# Fitting an antibody to a helical site on a DNA-binding protein

A protein surface that mixes oily side chains, charged groups and exposed backbone poses a chemical problem: a binder must cover the nonpolar parts while replacing the hydrogen bonds that polar groups lose on leaving water. Here the surface consists of helices and a short connecting loop on a DNA-binding protein from Phycisphaerales, and the binder is an antibody Fv. All structures and binding effects described here are computed rather than measured.

Target sequence: MSSTSLGGPIPAESFARQVAEQALAEFLRRGVISPEFLDTSSAATYLGMSRQWLEIARHKGEGPPYTKLSDAKGGAVRYRRSDLDAFMAERRVGGARR

Starting antibody: VH: QVQLVESGGGLVQPGGSLRLSCAASGLPISKLVLNWVRQAPGKGLEWVSVITLGGYTFYADSVKGRFTISRHNSKNTLYLEMNSLRPEDTAVYYCARSDSDKGGGMDVWGQGTTVTVSS VL: DIQLTQSPSSLSASVGDRVTITCQASQDIYKFLNWYQQKPGKAPKLLIYDASTLHTGVPSRFSASGSGTDFTFTISSLQPEDIATYYCQHIFGFPGDGYTFGGGTKVEIK

Predicted complex (target, then binder):
Amino acid sequence: MSSTSLGGPIPAESFARQVAEQALAEFLRRGVISPEFLDTSSAATYLGMSRQWLEIARHKGEGPPYTKLSDAKGGAVRYRRSDLDAFMAERRVGGARR
Amino acid sequence: QVQLVESGGGLVQPGGSLRLSCAASGLPISKLVLNWVRQAPGKGLEWVSVITLGGYTFYADSVKGRFTISRHNSKNTLYLEMNSLRPEDTAVYYCARSDSDKGGGMDVWGQGTTVTVSS
Amino acid sequence: DIQLTQSPSSLSASVGDRVTITCQASQDIYKFLNWYQQKPGKAPKLLIYDASTLHTGVPSRFSASGSGTDFTFTISSLQPEDIATYYCQHIFGFPGDGYTFGGGTKVEIK
């Protein structure tokens, strides 16, 4: 990972988060299997959406956060299950998960 | 292959309650997105409810507050608890699996179970 | 709420005829539309998903197209076993926004 300390200060939390995100992407690229991380199909099934819905949401900058496993266009992504749950919690209106 | 079989339909009076079952086979129910869809006599299809793999539940406005979808993983069975039943709930009730890789399309259906709500 | 208006509500055609059914959404639903066939006394059967993709095992005489608000389903050469009611269905947004079926199109042989 390249440092971006040009110009203004970068808080330690922001730098640490960037390093952690790179390490996670590398870990997932090596094929580590975890029930906490889902591919697009599994994430869509988790939410009850179509896979295409999540793909369009990523293209539009909407939907749950994800980790890119590659810089290539159309490269694989992973969704953290806790982020999917947080995404659903933000969309709830007056109710709890059932 | 995934197979779905509904049961528990019958005749019930308005205001009554009934619980439908959908027995799944071929795959653990915890890996399925399952829906209830109903069809009143001579009418079209009406989506009723879904439970997602993550356990999130959704309902059509017409049944919200009266119907509860749930699943029992060890019995591999989906349920629809129907309360405060009305004559307009009279229908054949299907359970159906949605597939996120097929546009959320319902590619596996049971044969249906009939609920009749009448005085 | 997204409404689907299916046209016509019924039709009769001869064996070998080209049959066209339309489905119009009340708002842009991209390609989030599926098509089902229901034969009398049977459960529905998924034919087409994502507006135009044939489900496995569906005969090639079935096709569909469209995006946005206007969708078309076609049987290129009607066969006797195609007597059924056909439904469109959208899956736009969350399940909580409601999945909606069109009103159906009953297809008969004259």
């Amino acid at each position: 990972m390249s440092s971006t300390s040009l110009g203004g200060p970068i808080p330690a939390e922001s730098f640490a988060r960037q390093v952690a995100e790179q390490a996670l992407a590398e870990f997932l690229r090596r094929g580590v299997i975890s029930p906490e991380f889902l591919d697009t199909s599994s994430a869509a099934t988790y939410l009850g959406m179509s896979r295409q819905w999540l793909e369009i949401a990523r293209h539009k900058g909407e939907g749950p956060p994800y980790t890119k496993l590659s810089d290539a266009k159309g490269g694989a992504v992973r969704y953290r299950r806790s982020d999917l749950d947080a995404f659903m919690a933000e969309r709830r209106v007056g109710g709890a998960r059932r | 292959q995934v197979q779905l079989v509904e049961s528990g339909g019958g005749l019930v009076q308005p205001g009554g309650s009934l619980r439908l079952s959908c027995a799944a086979s071929g795959l653990p129910i915890s890996k399925l997105v399952l829906n209830w869809v109903r069809q009143a006599p001579g009418k079209g299809l009406e989506w009723v409810s879904v439970i997602t793999l993550g356990g999130y539940t959704f309902y059509a406005d017409s049944v919200k507050g009266r119907f509860t979808i749930s699943r029992h993983n060890s019995k591999n069975t989906l349920y629809l608890e129907m309360n405060s039943l009305r004559p307009e709930d009279t229908a054949v009730y299907y359970c159906a699996r949605s597939d996120s890789d097929k546009g959320g399309g319902m590619d596996v259906w049971g044969q249906g179970t009939t609920v009749t709500v009448s005085s | 709420d997204i409404q689907l208006t299916q046209s016509p509500s019924s039709l009769s055609a001869s064996v070998g005829d080209r049959v066209t059914i339309t489905c119009q959404a009340s708002q842009d639903i991209y390609k989030f539309l599926n098509w089902y066939q229901q034969k009398p006394g049977k459960a529905p059967k998924l034919l087409i998903y994502d507006a135009s993709t044939l489900h496995t095992g569906v005969p090639s005489r079935f096709s569909a197209s469209g995006s946005g608000t206007d969708f078309t389903f076609t049987i290129s050469s009607l066969q006797p076993e195609d007597i059924a009611t056909y439904y469109c269905q959208h899956i736009f947004g969350f399940p909580g926004d409601g999945y909606t079926f069109g009103g159906g199109t009953k297809v008969e042989i004259k």

Numbering is sequential along each chain. Antibody residues are labelled heavy or light, and the rest belong to the target. Each candidate is built from, and compared with, the current lead, initially the starting antibody.

## Leucine at heavy 52, tyrosine at heavy 104

Leucine in place of heavy Thr52, with tyrosine in place of heavy Gly104, is predicted to be strongly damaging. In CDR-H2, the threonine hydrogen-bonds to the target's Tyr46 backbone and rests against Leu47 and Gly48, while the CDR-H3 glycine grazes Ser50. Leucine has no hydroxyl and tyrosine needs far more room, but the candidate yields no reliable pose, so neither explanation can be checked.

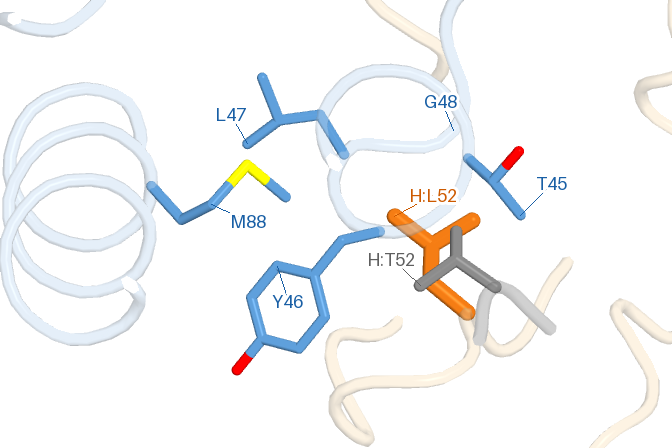
Leucine replaces heavy Thr52 near target Tyr46, Leu47 and Gly48, with the old side chain gray, the new one orange and target residues blue. These views use one predicted model apiece and draw its polar contacts as dashes; a bond that most other predictions lack is treated as absent in the text.

## Glutamine at heavy 100, glutamate at heavy 101

Glutamine in place of heavy Ser100 and glutamate in place of heavy Asp101 are together predicted to be severely damaging. The serine nestles against the target's Ala44, Thr45 and Ser50 and hydrogen-bonds to Ser41, Thr45 and the Arg51 backbone. Glutamine keeps only the Thr45 packing and bonds to the Met49 backbone instead. Glutamate preserves the aspartate's hydrogen bond to Ser41 and salt bridge with Arg51, so suspicion falls on the glutamine's length.

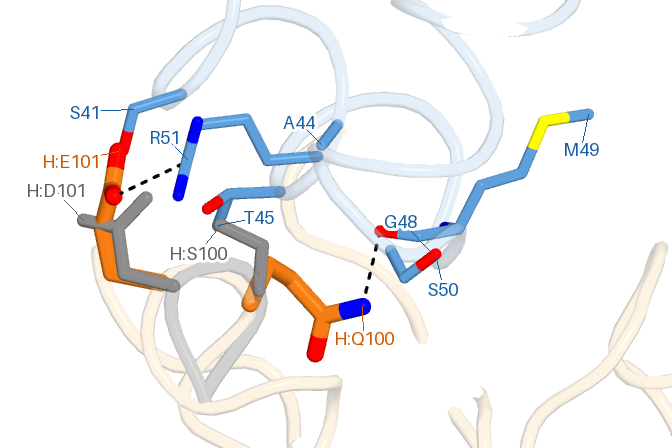
Glutamine and glutamate replace heavy Ser100 and Asp101 near target Ser41, Thr45 and Arg51.

## Isoleucine at heavy 56, threonine at light 31

A large, damaging effect is predicted for isoleucine in place of heavy Tyr56 with threonine in place of light Lys31. The tyrosine, in CDR-H2, lies against the target's Met88 and hydrogen-bonds to Asp85, whereas the CDR-L1 lysine only brushes Gln52. Losing the ring seems the likelier cause, though no dependable pose emerges.

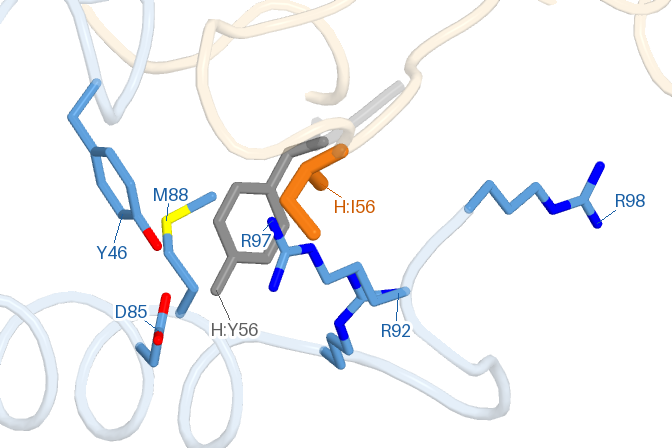
Isoleucine replaces heavy Tyr56 near target Asp85 and Met88, with the candidate laid onto the earlier design's pose.

## Isoleucine at heavy 57, alanine at heavy 100

Isoleucine in place of heavy Thr57, paired with alanine in place of heavy Ser100, is predicted to be advantageous, and this candidate becomes the current lead. Heavy 57 goes from skimming the target's Arg98 to making no stable contact. Alanine gives up the serine's bonds to Ser41 and Thr45 but retains its packing and its backbone bond to Arg51, and light Asp50 now meets Gln52. The hydroxyl appears dispensable, perhaps because its bonds barely repay the cost of shedding water, but neither substitution can be credited alone.

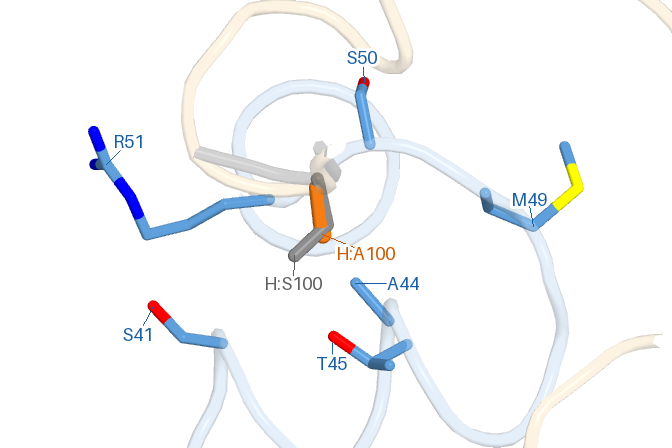
Alanine replaces heavy Ser100 near target Ala44, Thr45, Ser50 and Arg51.

## Leucine at light 32

On its own, leucine in place of light Phe32 is predicted to be advantageous, and it joins the current lead. Both side chains sit against the target's Gln52, Trp53 and Ile56, while light Tyr30 gains contact with Ile56 and light Pro95 with Met49. The smaller hydrophobic group may cover this helical patch while letting its neighbours settle closer.

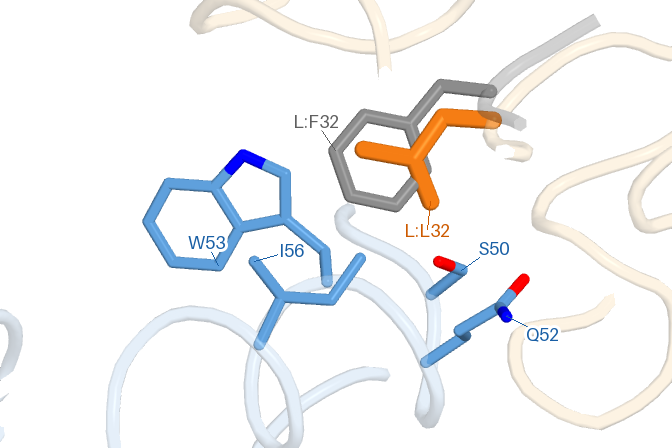
Leucine replaces light Phe32 near target Gln52, Trp53 and Ile56.

## Isoleucine at heavy 103, glycine at light 32

The prediction for isoleucine in place of heavy Gly103 with glycine in place of light Leu32 is strongly damaging. Glycine abandons the target's Trp53 and Ile56 and scarcely reaches Gln52. The isoleucine, in CDR-H3, only grazes Ser50 and Arg51, and the pose shifts. Uncovering the hydrophobic patch is a plausible cause, although the added bulk may contribute.

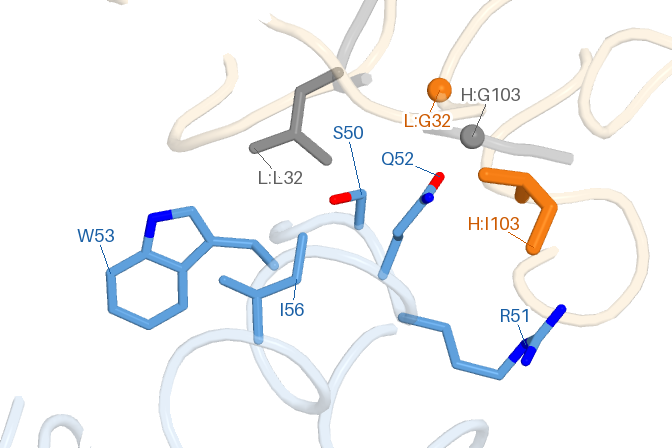
Glycine replaces light Leu32 and isoleucine replaces heavy Gly103 near target Ser50, Gln52, Trp53 and Ile56.

## Glycine at heavy 100

Glycine in place of heavy Ala100 is predicted to be damaging. The backbone bond to the target's Arg51 survives, but packing against Ala44, Thr45 and Ser50 disappears. The methyl group probably fills a small hollow, and it may also restrain the loop.

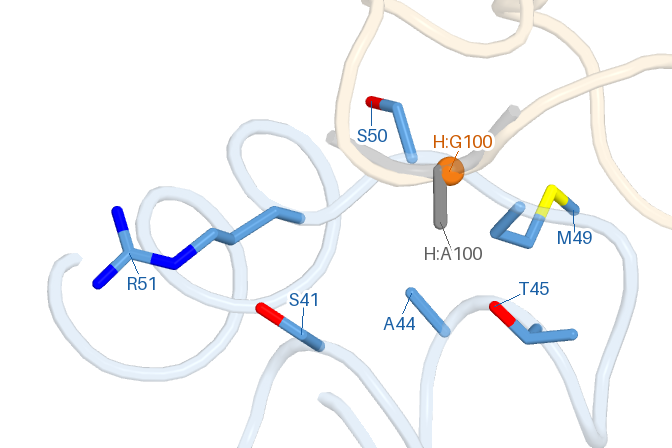
Glycine replaces heavy Ala100 near target Ala44, Thr45, Ser50 and Arg51.

## Phenylalanine at heavy 56, asparagine at light 93

Phenylalanine in place of heavy Tyr56, with asparagine in place of light Gly93, is predicted to be tolerated, leaving the current lead unchanged. The ring loses its hydrogen bond to the target's Asp85 and its contact with Arg97, yet still packs against Tyr46 and Met88. Light 93, in CDR-L3, gains a backbone bond to Trp53 as light Phe94 loses contact with Trp53 and Phe87. These changes may offset each other.

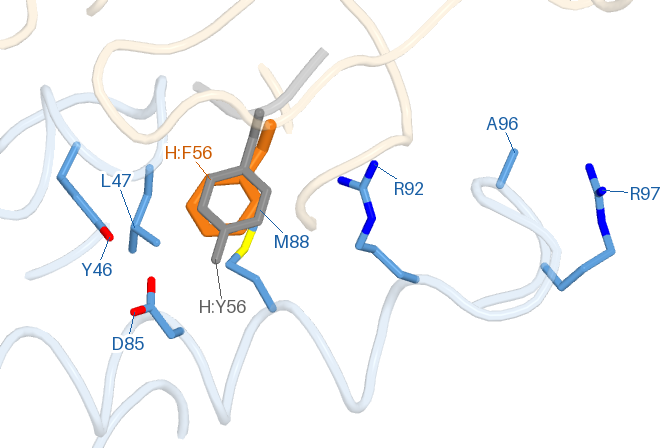
Phenylalanine replaces heavy Tyr56 near target Tyr46, Asp85 and Met88.

## Aspartate at heavy 56

Aspartate in place of heavy Tyr56 is predicted to be severely damaging. It still touches the target's Met88 and forms a salt bridge with Arg92, but loses Tyr46, Asp85 and Arg97. The pose moves, breaking the hydrogen bonds from heavy Thr52 and Leu53 to the target backbone. A new ion pair apparently cannot make up for the ring, and nearby Asp85 may repel the acid.

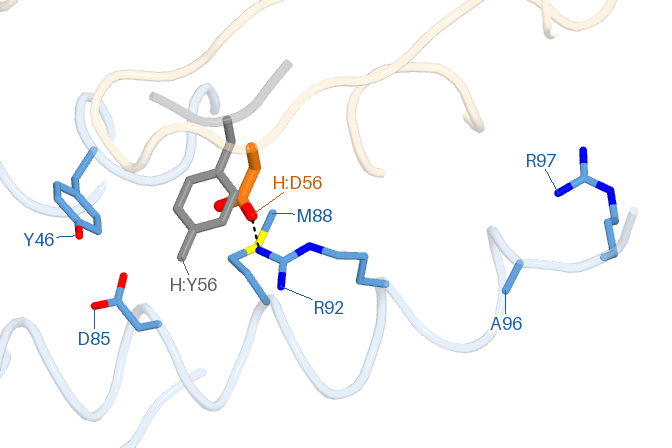
Aspartate replaces heavy Tyr56 near target Asp85, Met88 and Arg92.

## Histidine at heavy 104

Histidine in place of heavy Gly104 is predicted to be highly damaging. Where glycine merely brushes the target's Ser50, histidine presses against Gly48 and Met49 and bonds to the Met49 backbone. However, heavy Leu53 loses Tyr46, heavy Ala100 loses Ser50, and light Tyr30 no longer packs against Lys60. The ring seems to act as a wedge, making contacts at the expense of others.

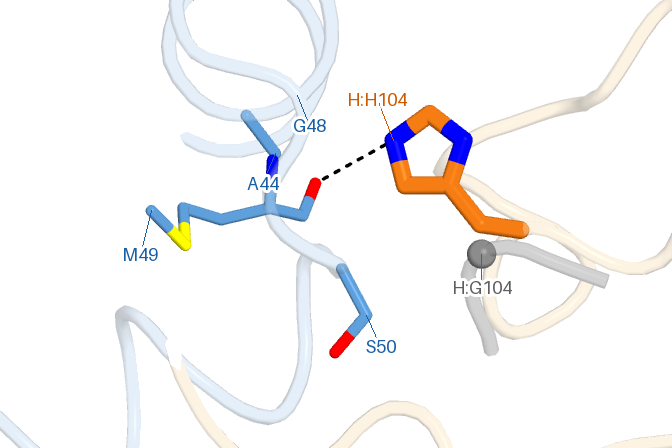
Histidine replaces heavy Gly104 near target Gly48, Met49 and Ser50.

## Phenylalanine at heavy 56, alanine at heavy 104

With phenylalanine in place of heavy Tyr56 and alanine in place of heavy Gly104, the change is predicted to be tolerated, and the current lead stays. Despite a shifted pose, the ring lies against the target's Tyr46, Leu47 and Met88, and alanine rests on Ser50. This suggests that heavy 56 can do without its hydroxyl and that heavy 104 has room for a methyl group.

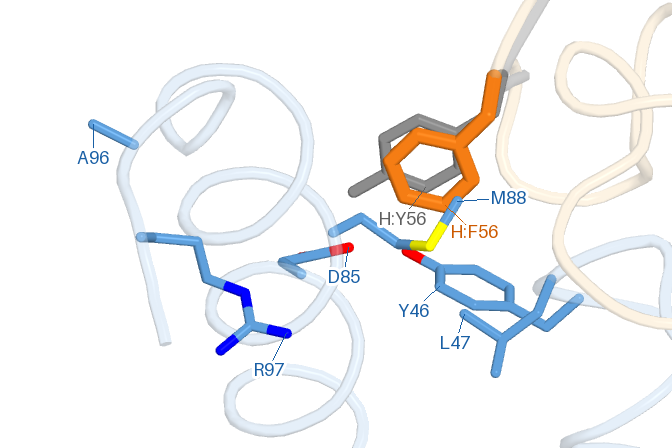
Phenylalanine replaces heavy Tyr56 near target Tyr46, Leu47 and Met88.

## Valine at heavy 53, aspartate at light 30

Valine in place of heavy Leu53 and aspartate in place of light Tyr30 are predicted to be advantageous together, and both enter the current lead. Valine preserves the backbone bond to the target's Thr45 and the packing on Thr45 and Tyr46. Aspartate still touches Ile56 but loses the tyrosine's contacts with Lys60. CDR-L3 rearranges its contacts, with the backbone bond to Trp53 passing from light Phe92 to light Gly93. These details do not clearly explain the gain or assign it to either substitution.

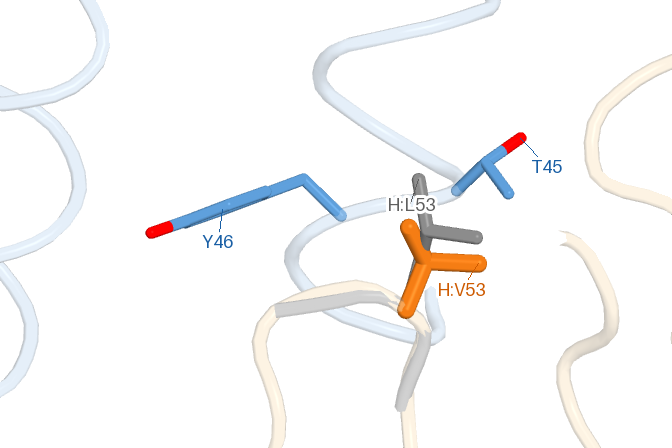
Valine replaces heavy Leu53 near target Thr45 and Tyr46.

## Asparagine at light 93

Asparagine in place of light Gly93 is predicted to be tolerated, with no real gain, and is not carried forward. Either residue bonds to the target's Trp53 through its backbone, which may explain why the side chain matters little. Nearby, light Ile91 gains Ser50 while light Phe94 loses Met88.

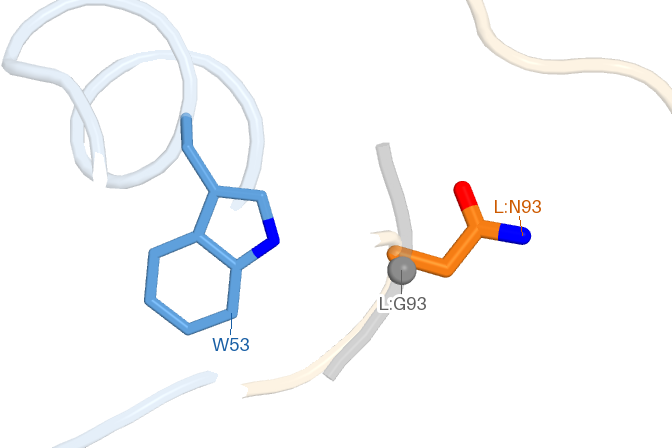
Asparagine replaces light Gly93 near target Trp53.

## Asparagine at heavy 56, isoleucine at heavy 58

A damaging effect is predicted for asparagine in place of heavy Tyr56 with isoleucine in place of heavy Phe58. Both original rings lean on the target's Met88. Asparagine keeps that contact but loses the bond to Asp85, and isoleucine makes no lasting contact. Thinner coverage of the methionine probably outweighs a new salt bridge between light Asp30 and Lys60.

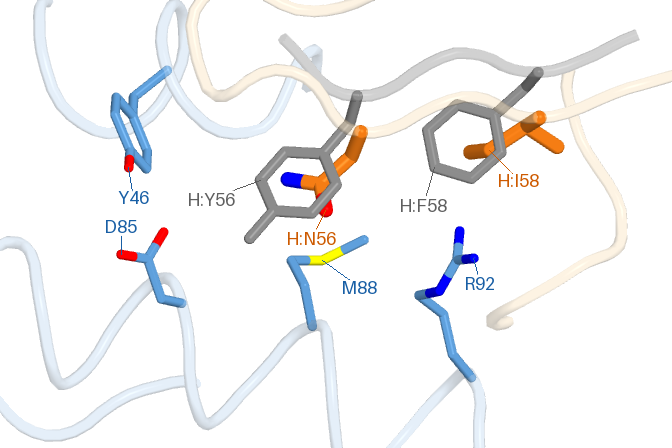
Asparagine and isoleucine replace heavy Tyr56 and Phe58 near target Asp85 and Met88.

## Arginine at heavy 56, threonine at heavy 100

Arginine in place of heavy Tyr56, with threonine in place of heavy Ala100, is predicted to be strongly damaging. Arginine touches the target's Met88 and bonds to the Asp85 backbone, but brings a positive charge close to Arg92. Threonine keeps the alanine's contacts and adds Met49 packing and a Thr45 hydrogen bond, while CDR-L3 loses contacts with Trp53 and Met88. Repulsion, crowding or both could be responsible.

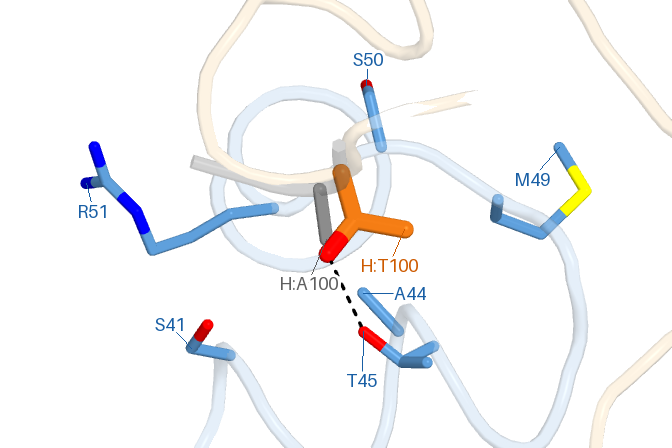
Threonine replaces heavy Ala100 near target Thr45, Met49, Ser50 and Arg51.

## What this target wants from a binder

The best design carries heavy Val53, Ile57 and Ala100 with light Asp30 and Leu32. It is predicted to bind far better than the starting antibody, with a confidently modelled interface.

Final antibody: VH: QVQLVESGGGLVQPGGSLRLSCAASGLPISKLVLNWVRQAPGKGLEWVSVITVGGYIFYADSVKGRFTISRHNSKNTLYLEMNSLRPEDTAVYYCARSDADKGGGMDVWGQGTTVTVSS VL: DIQLTQSPSSLSASVGDRVTITCQASQDIDKLLNWYQQKPGKAPKLLIYDASTLHTGVPSRFSASGSGTDFTFTISSLQPEDIATYYCQHIFGFPGDGYTFGGGTKVEIK

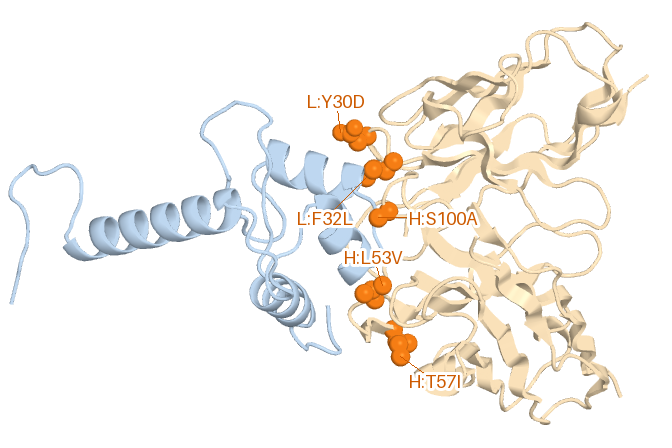
The final complex shows the target in pale blue, the antibody in pale orange and side chains that differ from the start as orange spheres.

The predictions favor a close fit around the target's short loop and the helix before it. Heavy Thr52, Val53 and Gly54 and light Tyr99 hydrogen-bond to the backbone there, and heavy Asp101 pairs with Arg51. Beside these polar anchors, alanine is the preferred residue at heavy 100, and heavy 104 accepts glycine or alanine.

On the helices, the predictions favor hydrophobic cover: leucine at light 32 against Trp53 and Ile56, and tyrosine or phenylalanine at heavy 56 against Met88. Heavy Phe58 and light Phe94 and Pro95 complete the packing around that methionine, though none is tested alone.

The predictions argue against charged or other nonaromatic residues at heavy 56, rings at heavy 104, and glycine at heavy 100. Longer or branched side chains at heavy 100 and glycine at light 32 also look risky, although they appear only in paired substitutions. An extra hydrogen bond or salt bridge is not expected to help when it disturbs the surrounding fit.